Substitutions in a minibinder against NapD

The target was the chaperone NapD from Turicimonas.

Target sequence: MNYSGLLVACKPGCFSQALEAVSAISGAEVHQKQEEASRFIVVVEAPSVTEETEIFKSISALDSVMDVSLLVHHFEESAEINPLDNFEKLTQ

Starting binder sequence: MPEWLKEFMRSFHSAFQRAKELAAREATSEEEREELLKLAVSAELYILRRALRRNGADPEEIEAFERAFEQALESGGYDELFRFLLS

Predicted starting complex, target first:
């Protein structure tokens, strides 16, 4: 599973439109909103870099969105080994 | 610490350094720079919480990690926190 944190800057007057559009994208979740600055944070969760990139492109292509900046990116593609088993050991 | 979590925390630390650079370039004031950095840390904490839950973390452990990062955000002690977690 891969994760990205994106800073989305909205076009003037398009804050509500951008929020609604992004909220409809599977794998994207609005996290923090700054209406006064017309921007918000989106967390993208996807099982592959390809799917993550497609979501990024979909957000960038919205008519209501002026710019998208990548703030954070985490790779977990090698996490198909049993992470629940390892994590349980951590909790002891 | 499990190796997958150490790798996640190293990536997290690298992302934090990139967020500092972005905030320094994008901000027009010291106040805006701090706001951008807080937004980036908030996103990182949210991602960490989701990753911990996906891997079956106990809710108390998740809350403890969140408190440690929030405290570091207020005090500026991120480097010490990352040194502890990655040691």

All structures and binding outcomes here were predictions, with no measurements behind them.

1. The first candidate combined F12L, S42N and N55R. Binder Phe12 had rested on target His74, Ser42 had hydrogen-bonded to target His31 and Gln32, and Asn55 had lacked a consistent partner. Versus the starting design, it was predicted to bind better, and all three substitutions were kept. The pose shifted: Leu12 only grazed His74, Asn42 bonded to Gln32 alone, and Arg55 formed a salt bridge with target Glu76. That bridge may have helped, but its effect was not isolated.

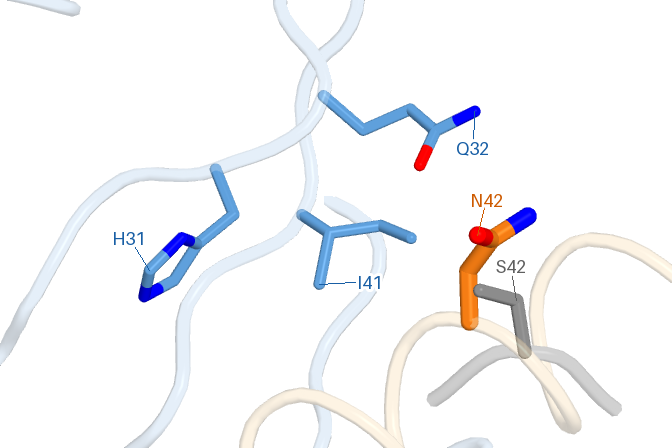
S42N is shown near target His31, Gln32 and Ile41, with the old side chain gray, the new one orange and target residues blue. Only one of the repeated predictions is pictured each time, with dashes for its possible hydrogen bonds; a bond that most other predictions lack is treated as absent in the text.

2. N42I replaced the binder asparagine that hydrogen-bonded to target Gln32. With the best design so far as the baseline, it raised predicted affinity and was carried forward. Ile42 lay against target Gln32 and Ile41, suggesting that nonpolar packing was worth more here than the hydrogen bond.

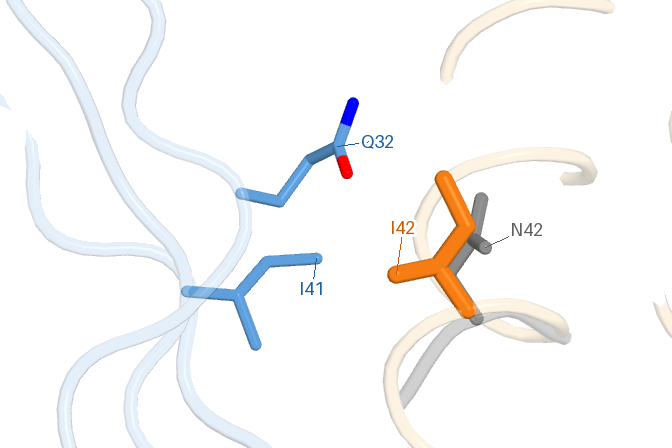
N42I is shown beside target Gln32 and Ile41.

3. R50H changed a binder arginine that touched target Tyr3 and formed salt bridges with target Glu29 and Glu45. The variant was predicted to leave the binder less able to bind. His50 hydrogen-bonded to Glu29, but both bridges disappeared, as did binder Arg54's bridge to Glu45. A shorter, mostly neutral side chain probably served this acidic patch poorly.

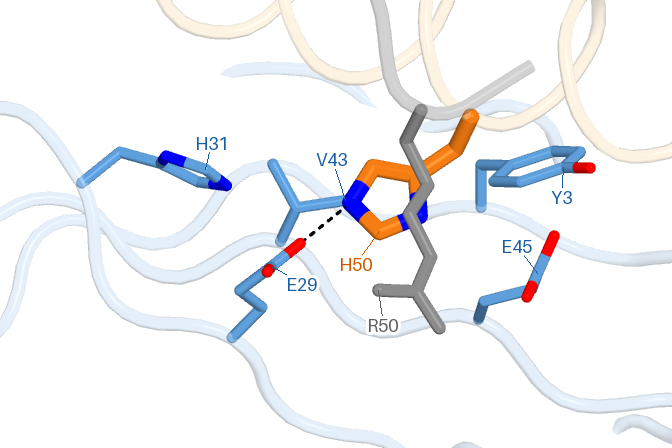
R50H is shown among target Tyr3, Glu29, Val43 and Glu45.

4. R18Y, A43L and E44A came together. Binder Arg18 had grazed target His73, Ala43 had sat lightly over the target's strands, and Glu44 had leaned on target Val72. With these substitutions, computed affinity fell sharply. Tyr18 made only faint contact, Ala44 lost Val72, and Leu43 pressed against target Gly5, Ile41, Leu71 and Val72. Crowding by the leucine or loss of the glutamate's packing could have been responsible.

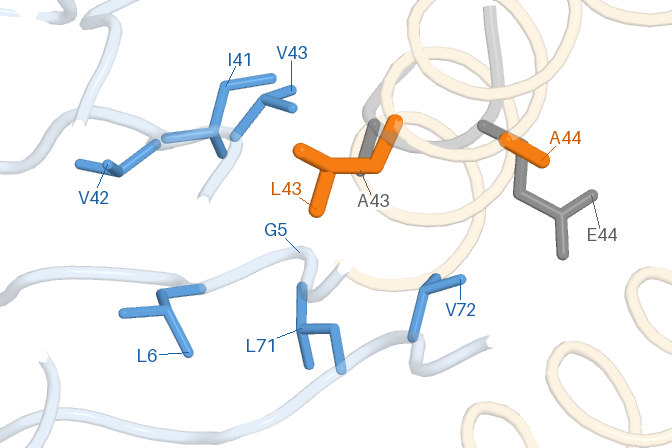
A43L and E44A are shown with target Gly5, Ile41, Leu71 and Val72.

5. R54Y and R55D replaced binder arginines paired with target Glu45 and Glu76, respectively. Versus the best design so far, this candidate was predicted to bind far worse. No reliable bound arrangement emerged, so new contacts could not be assigned. Removing both positive charges and adding a negative one probably clashed with the acidic surface.

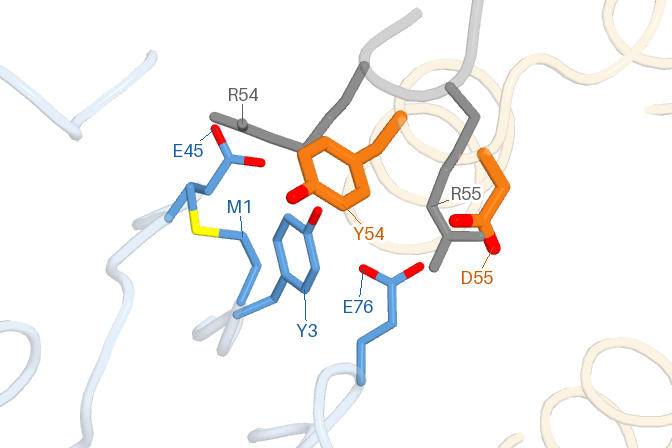
R54Y and R55D are shown with target Met1, Tyr3, Glu45 and Glu76.

6. R18Q, E35M and R54M neutralized three binder residues. Arg18 had brushed target His73, Glu35 had engaged target Gln34 and Arg39, and Arg54 had contacted target Met1 and Glu45. Relative to the best design so far, the set greatly lowered modelled affinity. Gln18 found no lasting partner, while the methionines only skimmed Arg39 and Glu45. Losing the salt bridges to those target residues was the likely cost.

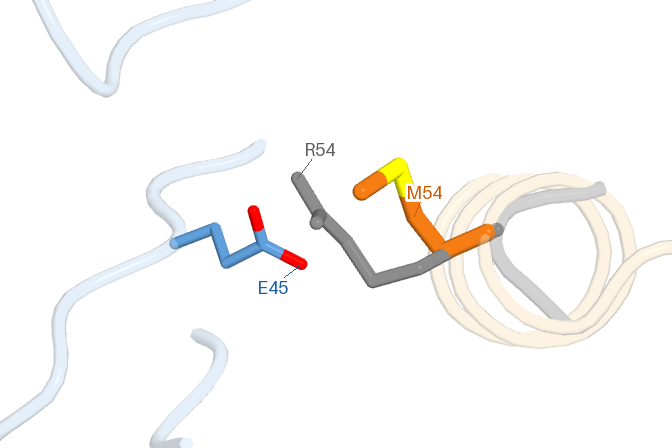
R54M is shown near target Glu45, with the old binder laid onto the new pose.

7. F8W and I47L altered binder Phe8, which lay against target Tyr3, His74 and Glu76, and Ile47, which covered target Tyr3, Ser4 and Val43. The variant was expected to leave the binder about as able to bind, and was not kept. Trp8 retained Tyr3 and His74 and hydrogen-bonded to Glu76, while Leu47 additionally reached target Gly5 and Val72. Similar chemistry apparently preserved the fit, with no net benefit from the extra contacts.

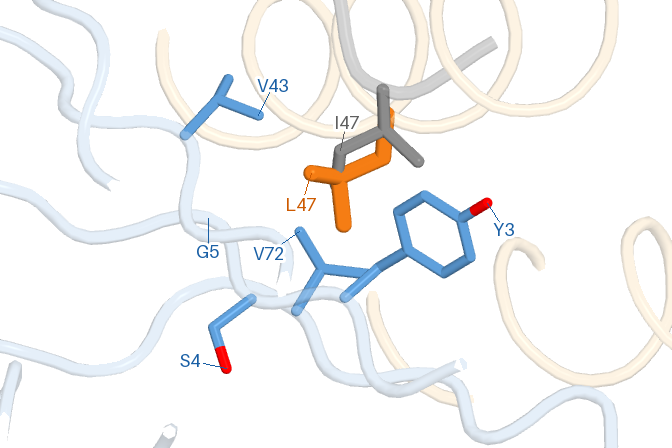
I47L is shown over target Tyr3, Ser4, Gly5, Val43 and Val72.

8. F8V and R49K changed the same binder phenylalanine and an arginine that grazed target His31. With this pair, predicted affinity fell. Val8 lost target Tyr3 and scarcely reached target His74 and Glu76, and Lys49 had no regular partner. Since Arg49 had made so little contact, the missing aromatic ring seemed the likelier cause.

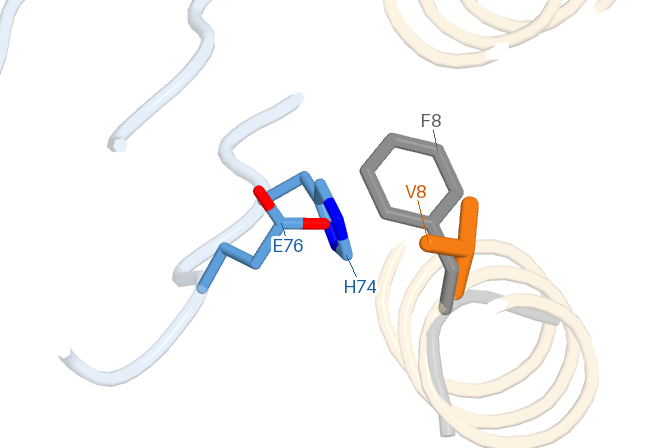
F8V is shown near target His74 and Glu76, with the old binder laid onto the new pose.

9. A19G and R50E replaced binder Ala19, lightly touching target Leu71, and Arg50, bridging target Glu29 and Glu45. Versus the best design so far, the candidate was computed to bind far worse. Gly19 kept its faint contact, but Glu50 put a negative charge beside Glu29. Repulsion in place of salt bridges was a plausible reason, though glycine may also have loosened the first helix.

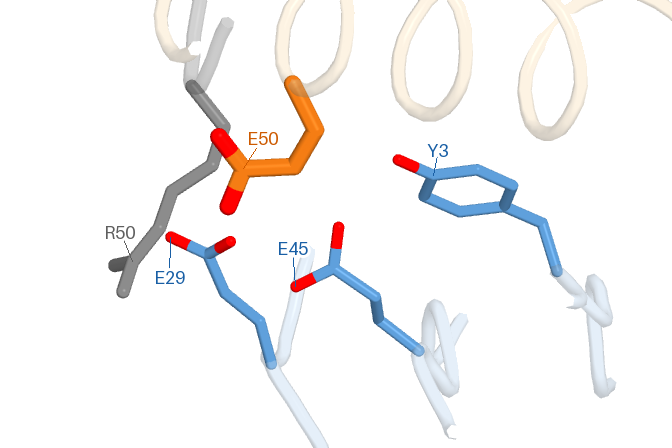
R50E is shown with target Tyr3, Glu29 and Glu45.

10. L39F, E44L and R54K were combined. Binder Leu39 had contacted target Leu7 and Ile41, Glu44 had met target Val72, and Arg54 had engaged target Met1 and Glu45. Against the best design so far, they lowered predicted affinity substantially. Phe39 added target Gln34 and Leu44 retained Val72, but Lys54 lost the Glu45 bridge and hardly reached Met1. Lysine's shorter reach may have mattered, as may the phenylalanine's bulk.

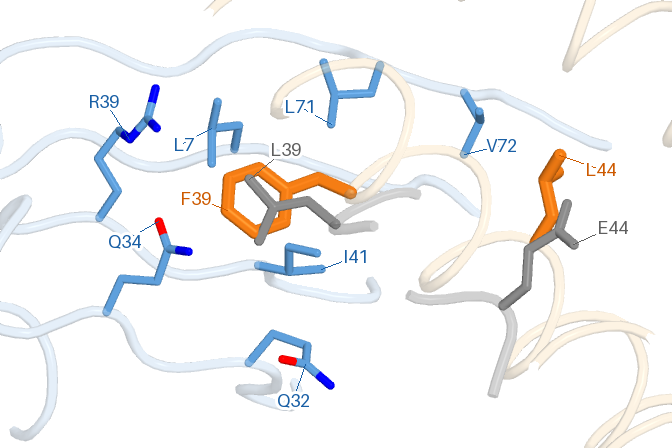
L39F and E44L are shown with target Leu7, Gln34, Ile41 and Val72.

11. L36G removed a binder side chain that only brushed target Leu7. The variant was predicted to leave the binder better able to bind, and was adopted. Gly36 had no persistent contact to explain this. Binder Leu39 and Ala43 now met target Leu71, however, and binder Tyr46 hydrogen-bonded to target Gln32, so the second helix may have settled more favorably.

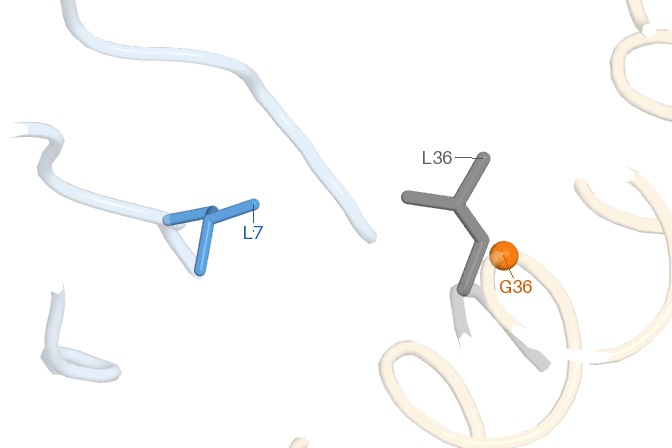
L36G is shown beside target Leu7.

12. Y46A trimmed the binder tyrosine that lay on target His31 and Gln32 and hydrogen-bonded to the latter. With it, modelled affinity fell. Ala46 kept only His31, and binder Ile47 lost target Ser4. Alanine was probably too small to span this part of the sheet.

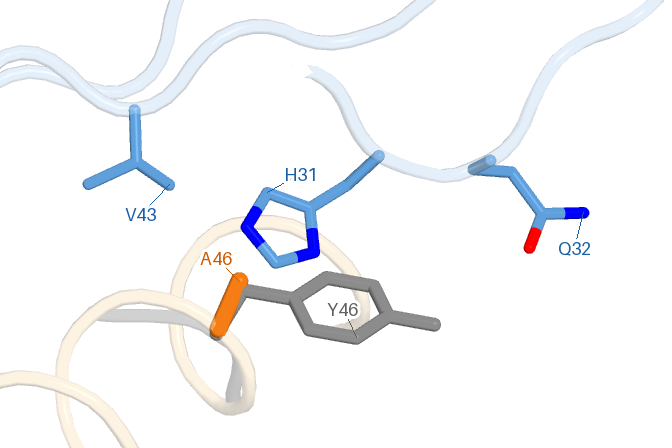
Y46A is shown with target His31, Gln32 and Val43.

13. I47T and A51T changed binder Ile47, seated on target Tyr3, Ser4 and Val43, and Ala51, also against Tyr3. Versus the best design so far, the pair was predicted to bind far worse. The binder could not be placed with confidence. Polar hydroxyl groups may have been poorly tolerated where nonpolar side chains had packed.

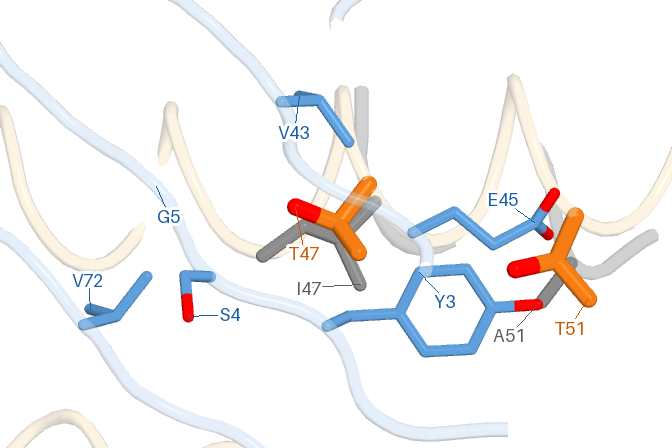
I47T and A51T are shown near target Tyr3, Ser4 and Val43, with the variant laid onto the earlier design's pose.

14. F8E and L39N made two binder positions polar. Phe8 had touched target Tyr3, His74 and Glu76, and Leu39 had touched target Leu7 and Leu71. Taking the best design so far as the baseline, they lowered computed affinity. Glu8 hydrogen-bonded to His74 but sat near the likewise negative Glu76, while Asn39 traded Leu7 for target Ile41. Both repulsion and poorer hydrophobic contact could have contributed.

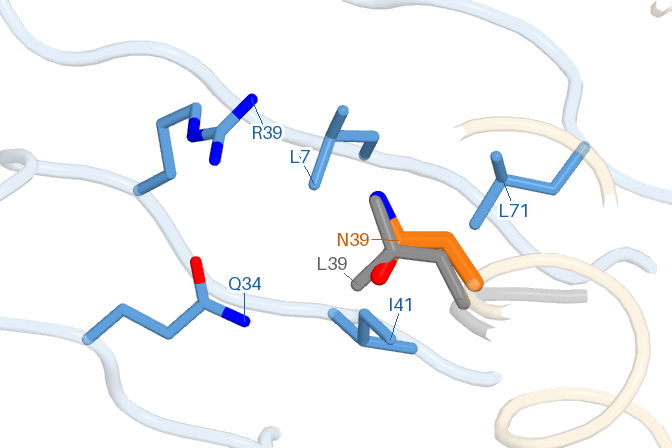
L39N is shown among target Leu7, Ile41 and Leu71.

15. E7R and G36W replaced two binder residues without stable target contacts. The variant was expected to leave the binder better able to bind, and both substitutions were kept. Arg7 formed a salt bridge with target Glu77, and Trp36 spread over target Ser69, Leu70 and Leu71. Either could explain the gain. Tryptophan reached a strand that the earlier leucine had not, which may be why bulk was acceptable where removing it had helped.

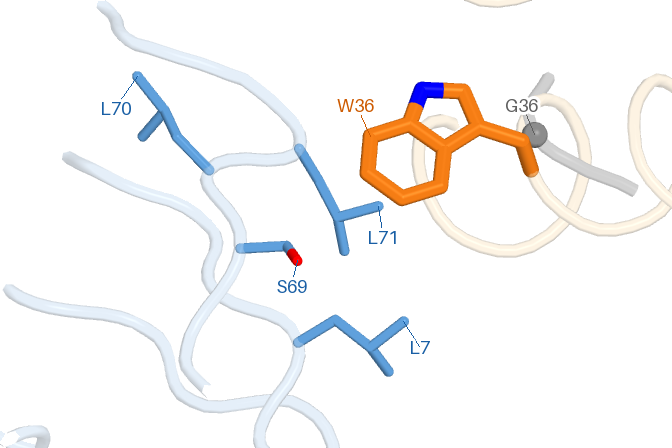
G36W is shown with target Leu7, Ser69, Leu70 and Leu71.

16. E44A and A51I altered binder Glu44, resting on target Val72, and Ala51, resting on target Tyr3. With these substitutions, predicted affinity dropped. Ala44 only skimmed Val72, and although Ile51 retained Tyr3, binder Phe8 lost target Tyr3 and Glu76. The larger isoleucine may have disturbed the phenylalanine's seating, or the reduced Val72 contact may have been costly.

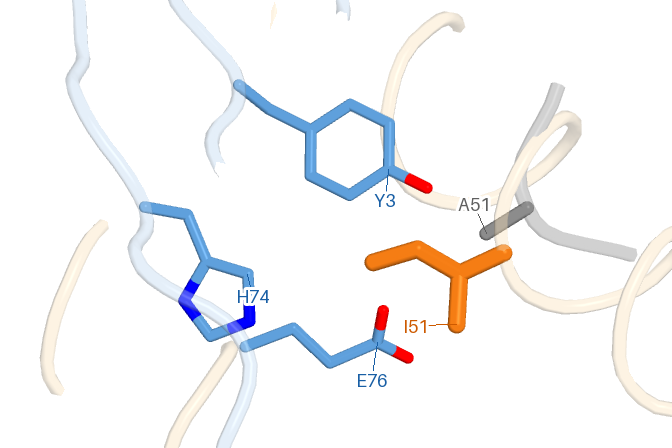
A51I is shown near target Tyr3, His74 and Glu76.

17. I47V, A51I and A64Y were made together. Binder Ile47 had covered target Tyr3, Ser4 and Val43, Ala51 had met Tyr3, and Ala64, on the third helix, had lacked a target partner. Versus the best design so far, the candidate was predicted to bind far worse. Val47 lost Ser4, Ile51 stayed on Tyr3, Tyr64 remained unengaged, and binder Phe8 lost target Glu76. A poorer size match around Tyr3 was a possible cause.

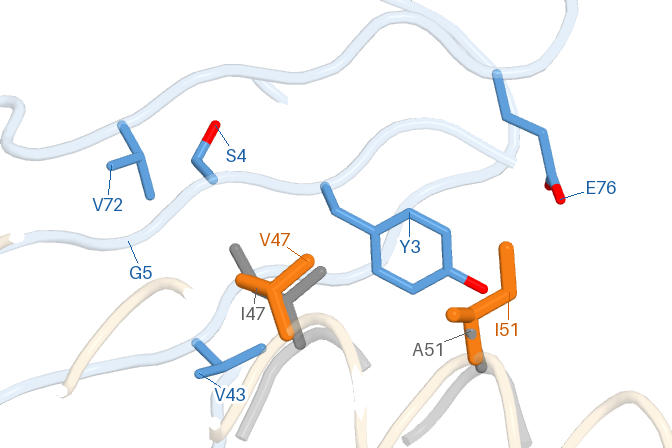
I47V and A51I are shown with target Tyr3, Ser4, Val43 and Glu76.

The best design overall was candidate 15, predicted to bind far better than the start. It carried E7R, F12L, L36W, S42I and N55R.

Final binder sequence: MPEWLKRFMRSLHSAFQRAKELAAREATSEEEREEWLKLAVIAELYILRRALRRRGADPEEIEAFERAFEQALESGGYDELFRFLLS

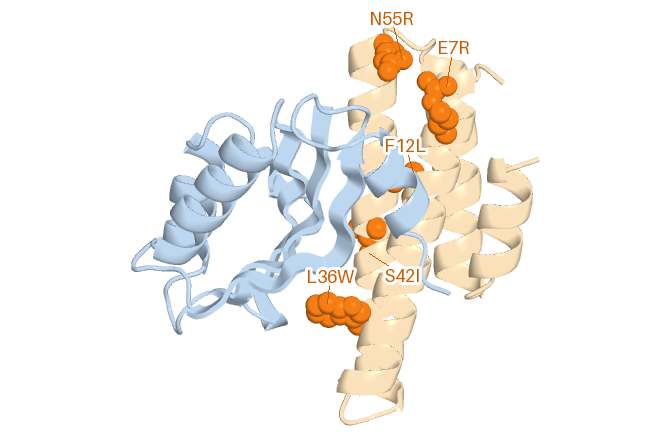
The whole final complex is shown with the target pale blue, the binder pale orange and side chains that differ from the start as orange spheres.

The predictions favored a binder that covered NapD's strands with well-sized nonpolar side chains and met its glutamates with arginines. Binder Arg50 paired with target Glu29 and Glu45, Arg54 with Glu45, Arg55 with Glu76, and Arg7 with Glu77, while binder Glu35 answered target Arg39. Of these binder charges, only Arg50 was tested alone.

For packing, they favored binder Ile42 against target Gln32 and Ile41, and aromatic residues at binder position 8 by target Tyr3 and His74, at 46 by target His31, and at 36 along target Ser69 to Leu71. Binder Leu39, Glu44 and an isoleucine or leucine at 47 seemed worth keeping, as did small residues at 43 and 51. The changes to avoid, mostly inferred from combined substitutions, were lost salt bridges, acidic residues facing target glutamates, smaller or polar residues at binder positions 8 and 47, and added bulk at 43 and 51.